Biochemist: The target is the UPF0102 protein LZ24_01359 from Desulfobotulus: MSGLFSRIKGLAAERAACDFLKGAGFCILEKNFRSRFGEIDIVAREGDTLVFVEVKARSSSGYGSAFEAVDRRKQQKILRTALFYISRNLLDDPYLRFDVISVNANGQCFHIPDAFGPEE

The starting nanobody, numbered sequentially along its chain, is: QVKLEESGGGLVQAGGSLRLSCAASGRFSSINTVGWFRQTPGKERELVAAIRIASGRTHYADSVKGRFTISRDNAKSTVYLQMNSLKPEDTAVYYCAANLKSENRGYWGPGTQVTVSS

Folding the sequences together gives this model.
């Protein structure tokens, strides 16, 4: 859990990411979806694809860290939480994808589609 | 570490075509996703297209769907962006970028200029 300033940056970053996704034609289904396995920042839909989005807030204003990977432990928590979401909403074999939105200090969003997830 | 280098940019008339290449020094097996981004003067970099290296699954910004095609050649460690039906609005510096499967690090190329004249 981050300090107060980190929480404010996280809330601002999540809001920026939601606005970005809406502007790009995504439908926001859920925010801060939690399970016993972890949390997903944004659950959205692009067409027929269910998109699970991790939001990364960055303190720098540059482009250097915008394309950083989500660590493997976090990826597994997100995957387990996504499967829980699918089960609880009785979805049958949906097309699914895991995206990252990196938000820099200026509020700029960098969308990395299909940034992680199961191989093949 | 991974180093990316774009090539294939240049000057082309509207309606023309260009093919950009993003050559990676290193193994594609360590790369998860390669994306093409573009930046026009006074604006921020925007996603153009992306490809998941293992599966070949592709993603496109709405502004380029039907005109641009991203592809990969794993033997050459290279990702391509075929740009057809080019418009003056496509004028930008084009950057390739990659994130890795296991390393918490991403990489950007230095960029290549594409100029589409009317």
């Amino acid at each position: 859990m981050s300090g107060l300033f980190s929480r404010i940056k996280g809330l601002a970053a999540e809001r920026a990411a939601c606005d970005f996704l809406k502007g790009a034609g995504f439908c926001i289904l859920e925010k801060n979806f939690r399970s016993r396995f972890g949390e997903i920042d944004i659950v959205a839909r692009e067409g027929d694809t269910l998109v699970f989005v991790e939001v990364k807030a960055r303190s720098s204003s540059g482009y250097g860290s915008a394309f950083e990977a989500v660590d493997r432990r976090k990826q597994q928590k997100i995957l387990r939480t996504a499967l829980f979401y699918i089960s609880r909403n009785l979805l049958d074999d949906p097309y699914l994808r895991f995206d990252v939105i990196s938000v820099n200090a200026n509020g700029q969003c960098f969308h990395i589609p299909d940034a992680f997830g199961p191989e093949e | 570490q991974v180093k990316l280098e774009e090539s294939g940019g240049g000057l082309v008339q509207a309606g023309g075509s260009l093919r950009l290449s993003c050559a990676a020094s290193g193994r594609f097996s360590s790369i998860n996703t390669v994306g093409w981004f573009r930046q026009t003067p006074g604006k921020e970099r925007e996603l153009v297209a992306a490809i998941r290296i293992a599966s070949g699954r592709t993603h496109y910004a709405d502004s380029v769907k039907g005109r641009f095609t991203i592809s990969r050649d794993n033997a050459k460690s290279t990702v391509y962006l075929q740009m057809n039906s080019l418009k003056p609005e496509d004028t930008a510096v084009y950057y390739c970028a990659a994130n890795l499967k296991s390393e918490n690090r991403g990489y950007w190329g230095p960029g290549t200029q594409v100029t589409v004249s009317s």

Structural biologist: Every structure and effect on binding here comes from computation rather than experiment.

Biochemist: Following T33R+H59K, how does the nanobody compare with the starting sequence?

Structural biologist: It is predicted to bind far worse. T33 in CDR1 hydrogen-bonds to the backbone of target D114, while H59 in CDR2 hydrogen-bonds to D114 and rests against target R97 and P113. The variant has no reliable placement. Positive charges might seem suited to an aspartate, but these long side chains may not fit, and either could be responsible.

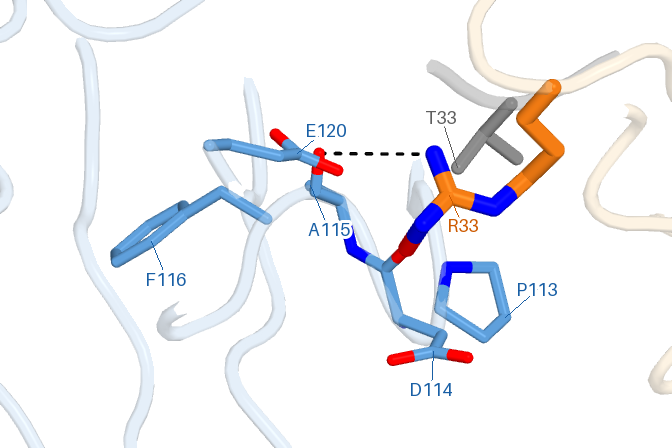
T33R near target P113, D114, A115, F116 and E120, with the old side chain gray, the new one orange and target residues blue. Here and below, any dashes link polar atoms that lie close in one sampled model; a bond that most other predictions lack is treated as absent in the text.

Biochemist: Would G35L+N104R make it bind any differently?

Structural biologist: Yes, more strongly in the prediction, so this becomes the parent sequence. In CDR1, G35 only grazes target F67, whereas leucine packs against target I112, as binder N99 now does too. In CDR3, arginine replaces N104's faint contacts with salt bridges to target E68 and D71 and a backbone hydrogen bond with A69, despite the nearby positive charge of target K56. Both nonpolar burial and charge pairing plausibly help, but their contributions aren't separated.

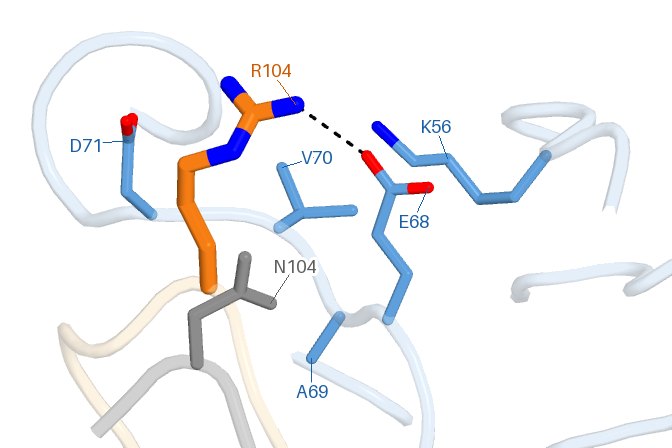
Binder N104R with target K56, E68, A69, V70 and D71.

Biochemist: Does G106K retain, exceed or fall short of the parent sequence's binding?

Structural biologist: It falls far short in the prediction. G106 in CDR3 makes a backbone-to-backbone hydrogen bond with target F67, and with lysine no dependable complex emerges. Such a close approach probably suits glycine's small size and flexibility.

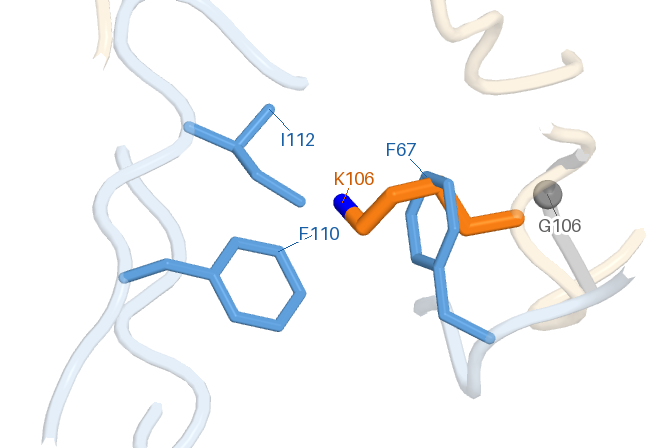
G106K laid onto the parent sequence's pose, with target F67, F110 and I112.

Biochemist: How does the binder compare after T33H?

Structural biologist: Predicted binding is much worse. Threonine's hydrogen bond to the backbone of target D114 gives way to an uncertain binding arrangement. This isolates position 33 and suggests that a ring cannot stand in for the compact, hydroxyl-bearing side chain.

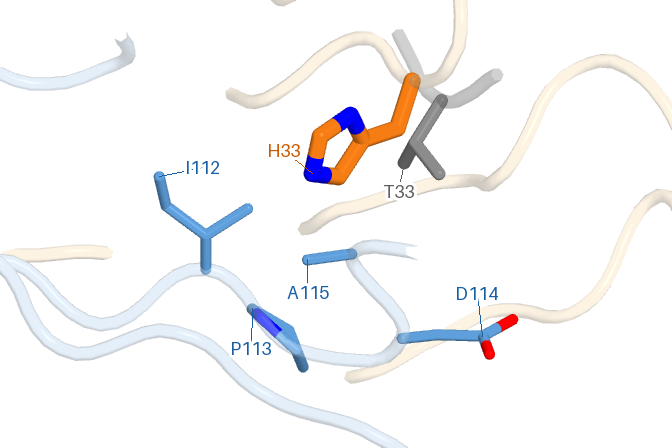
T33H with target I112, P113, D114 and A115.

Biochemist: Would S102Q+G106M alter binding?

Structural biologist: Yes, it is expected to be far weaker. S102 in CDR3 shares a backbone hydrogen bond with target R72, which glutamine hardly contacts. Methionine packs against target F67 and I112 but loses glycine's backbone bond to F67. Binder F37 gains contact with target I112 as N99 loses it, and framework E44 and R45 lose hydrogen bonds to target Y63. The added packing apparently cannot make up for the disturbed hydrogen bonding.

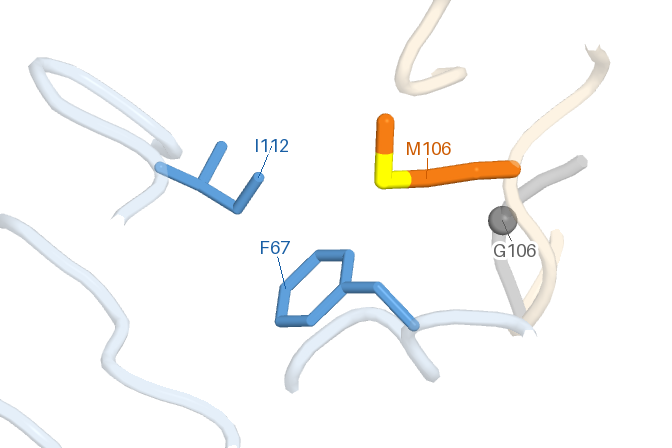
G106M with target F67 and I112.

Biochemist: Does E103W match, beat or trail the parent sequence?

Structural biologist: It trails by a wide margin in computed binding. E103 in CDR3 only skims target A69, V70 and D71. Tryptophan packs against A69 and D71, but neighbouring binder R104 loses its backbone bond with A69. The bulky ring may gain contact by displacing the loop.

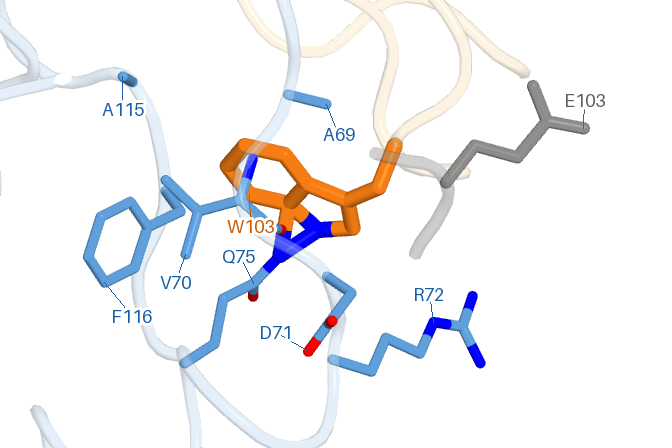
E103W with target A69, V70, D71, R72 and Q75.

Biochemist: Following H59Y+G106S, how does binding compare?

Structural biologist: It is modelled as far worse, with no trustworthy pose. Tyrosine enlarges the ring lying against target R97, P113 and D114, and serine adds a side chain where the backbone meets target F67. Either could disturb a close fit.

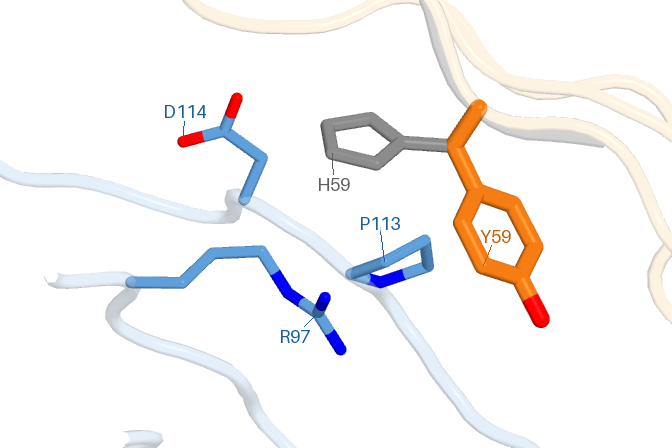
H59Y laid onto the parent sequence's pose, with target R97, P113 and D114.

Biochemist: Would H59K+K101W bind any differently?

Structural biologist: Yes, far more weakly by prediction. In the parent sequence, H59 hydrogen-bonds to target D114, and the backbone of K101 in CDR3 bonds to target Q75. The variant cannot be placed with confidence, and I can't separate losing the histidine ring from adding a bulky tryptophan.

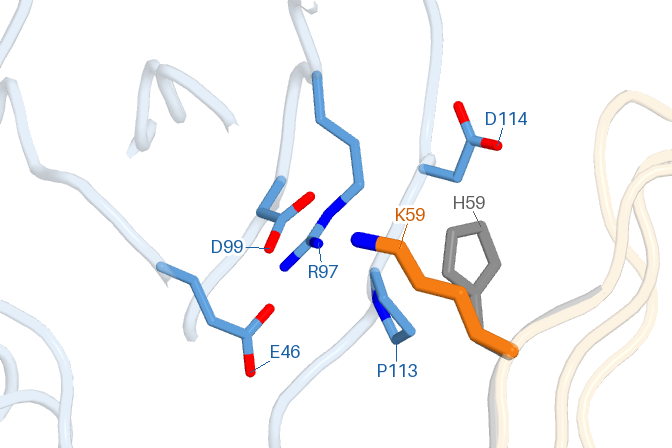
H59K laid onto the parent sequence's pose, with target E46, R97, D99, P113 and D114.

Biochemist: Does K101L retain, exceed or fall short of the parent sequence's binding?

Structural biologist: Its predicted binding falls far short. The backbone bond to target Q75 disappears, leaving leucine just brushing target R72 and Q75. A branched nonpolar side chain may suit these polar surroundings poorly and shift the loop.

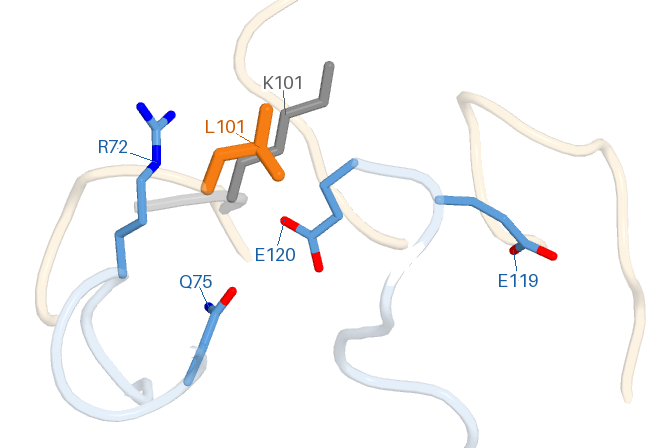
K101L with target R72, Q75, E119 and E120.

Biochemist: How does the binder fare after R105K?

Structural biologist: It is predicted to bind comparably, and the parent sequence stays. R105 in CDR3 makes only glancing contact with target A66, F67 and A69, as lysine does with F67 and E68. Exchanging loosely engaged positive side chains seems to matter little.

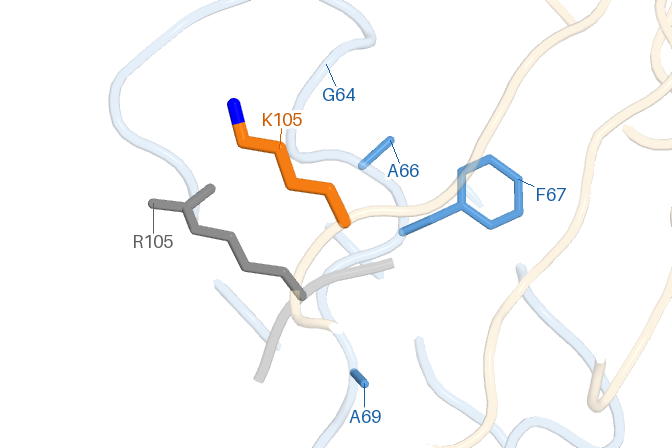
R105K with target G64, A66, F67 and A69.

Biochemist: Would K101D+G106D make a difference?

Structural biologist: Yes, computed binding is much weaker, with no convincing complex. Both positions normally bond through their backbones, to target Q75 and F67 respectively. Aspartates could distort that geometry or be repelled by target E68 and D71.

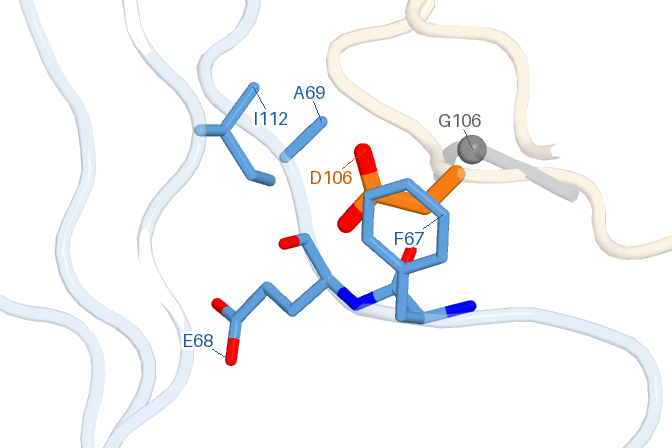
G106D laid onto the parent sequence's pose, with target F67, E68, A69 and I112.

Biochemist: Does R105F match, exceed or fall short of the parent sequence?

Structural biologist: It exceeds it in predicted binding and is carried forward as the parent sequence. Where arginine scarcely engages, phenylalanine packs against target E68, and binder S102 gains packing with target R72. The ring probably covers the nonpolar stretch of the glutamate side chain and may steady the loop.

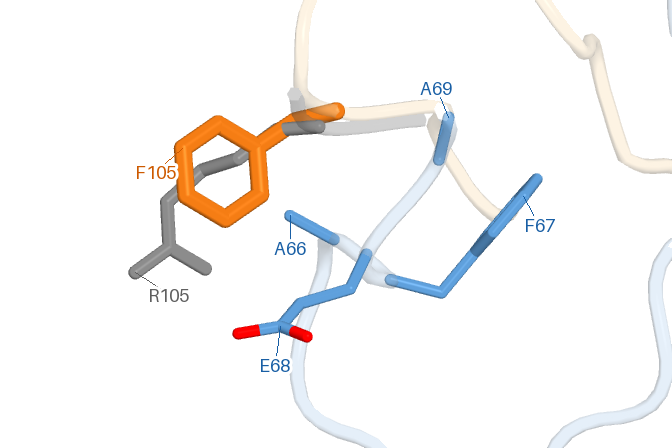
R105F with target A66, F67, E68 and A69.

Biochemist: Following L35G+G106A, how does binding compare?

Structural biologist: It is predicted to be far worse, and the pose is unresolved. Restoring glycine at 35 removes the side chain that meets target I112, while alanine adds a methyl beside the backbone bond to target F67. Lost packing, crowding or both could explain it.

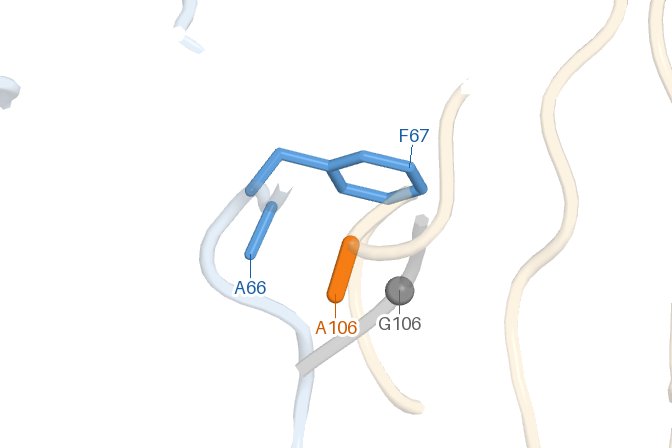
G106A laid onto the parent sequence's pose, with target A66 and F67.

Biochemist: Would T33M bind any differently?

Structural biologist: Yes, much more weakly in the model, with no reliable placement. Methionine is longer than threonine and lacks a hydroxyl to offer the backbone of target D114. Together with T33H, this suggests a need for a short polar side chain.

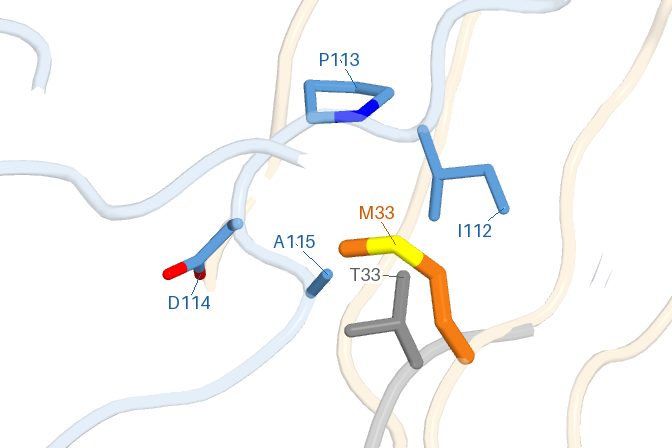
T33M with target I112, P113, D114 and A115.

Biochemist: Does T33V+G106D keep, gain or lose binding?

Structural biologist: It is predicted to lose a great deal, and no clear complex forms. Valine keeps threonine's shape near target D114 but lacks its hydroxyl. Since aspartate also replaces the glycine paired with target F67, this trial doesn't isolate the hydroxyl's value.

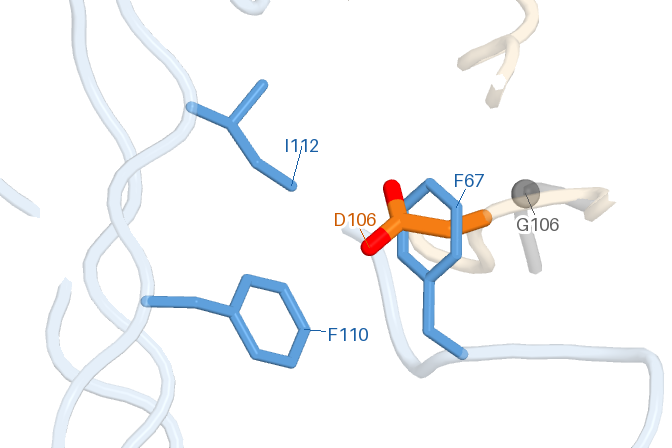
G106D laid onto the parent sequence's pose, with target F67, F110 and I112.

Biochemist: How does E103Q compare with the parent sequence?

Structural biologist: Its computed binding is far worse. Glutamate lightly touches target A69, V70 and D71, and glutamine only A69. Yet binder K101 and S102 lose their backbone bonds to target Q75 and R72, and framework E44 loses a salt bridge with target R58. Direct contacts at 103 don't explain this. Given E103W as well, the glutamate may help shape the loop.

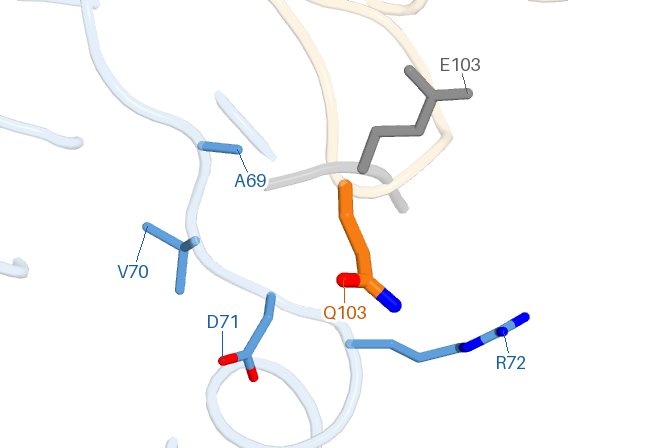
E103Q with target A69, V70, D71 and R72.

Biochemist: Would S102Q+F105L alter binding?

Structural biologist: No, predicted binding is essentially unchanged, and the parent sequence stays. Glutamine keeps serine's backbone bond and packing with target R72. Leucine loses the ring's packing against target E68, perhaps offset in CDR2, where R52 gains a hydrogen bond to the backbone of target G117 and R57 a salt bridge with target E120. Glutamine's tolerance here points toward G106M as the problem in their earlier pairing, without proving it.

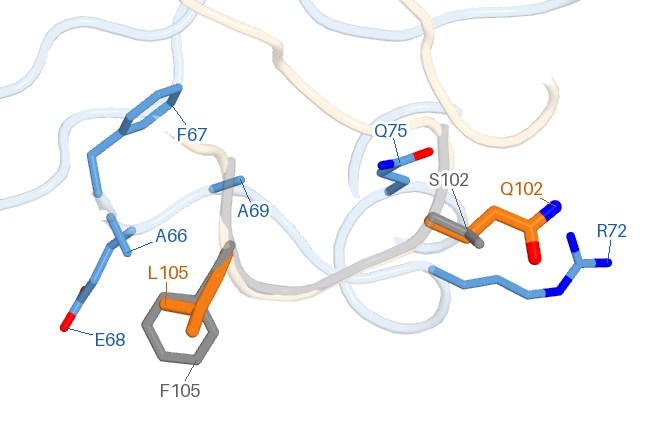
S102Q+F105L with target A66, F67, E68, A69, R72 and Q75.

Biochemist: Does R57E+E103R match, beat or trail the parent sequence?

Structural biologist: It trails far behind in the prediction, with no credible pose. R57 forms a salt bridge with target D114, which glutamate would probably repel. But the other charge reversal affects the lightly contacting yet sensitive E103, so neither can take the blame alone.

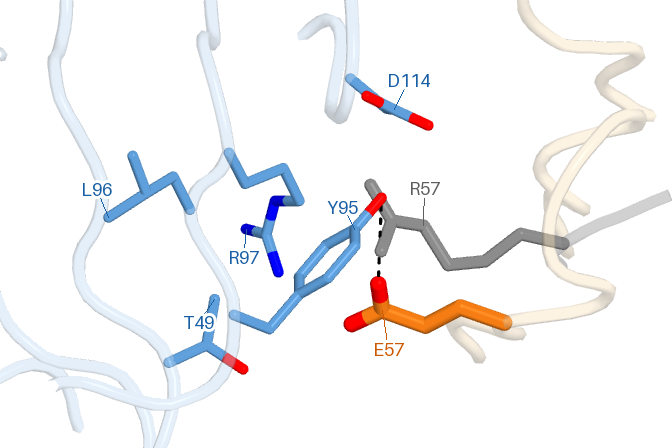
R57E with target T49, Y95, L96, R97 and D114.

Biochemist: Following H59E+G106K, how does binding compare?

Structural biologist: It is expected to be far worse, and the placement is uncertain. Glutamate puts a negative charge where histidine bonds to target D114, and lysine replaces the glycine paired with target F67. G106K is already very unfavorable alone, so this says little about H59E.

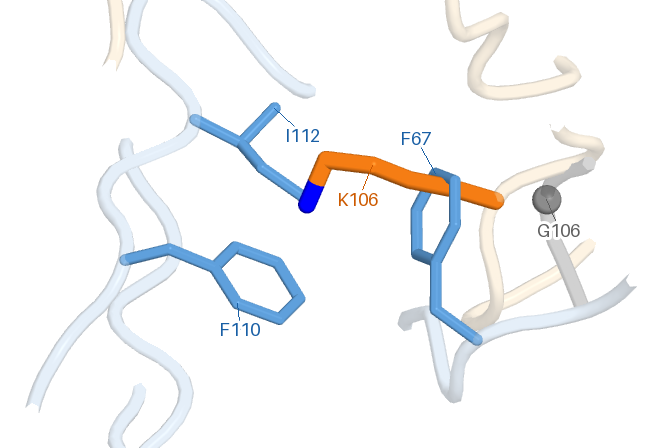
G106K laid onto the parent sequence's pose, with target F67, F110 and I112.

Biochemist: Which design comes out best overall?

Structural biologist: The one carrying G35L+N104R+R105F. It is predicted to bind far better than the start, with moderate confidence in its interface. Its sequence is: QVKLEESGGGLVQAGGSLRLSCAASGRFSSINTVLWFRQTPGKERELVAAIRIASGRTHYADSVKGRFTISRDNAKSTVYLQMNSLKPEDTAVYYCAANLKSERFGYWGPGTQVTVSS

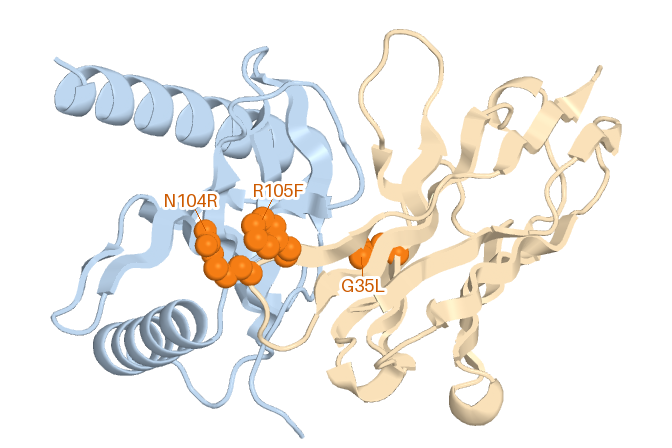
The whole final complex, with the target pale blue, the binder pale orange and the side chains that differ from the start as orange spheres.

Biochemist: What does this target want from a binder?

Structural biologist: The predictions favor a CDR3 whose backbone bonds closely to the target, with binder K101, S102, R104 and G106 meeting target Q75, R72, A69 and F67 respectively. Framework W108 continues the pairing at target S65 and packs among target Y63, F67 and F110, while binder E44 and R45 also engage Y63.

They favor added packing that preserves this arrangement: phenylalanine at 105 against target E68 and, as a pair, leucine at 35 against target I112 with arginine at 104 against target D71. That arginine's salt bridges are absent from the final model, so its packing and backbone bond look more dependable. Around target D114, they favor polar partners: binder N32 and a compact T33 for its backbone, positive R52 and R57 for its charge, and the H59 ring, although 57 and 59 are only ever changed alongside other positions.

They argue against larger residues at binder position 33, replacing the glycine at 106, and giving up K101 or E103, whose charged side chains seem to matter more than their direct contacts suggest.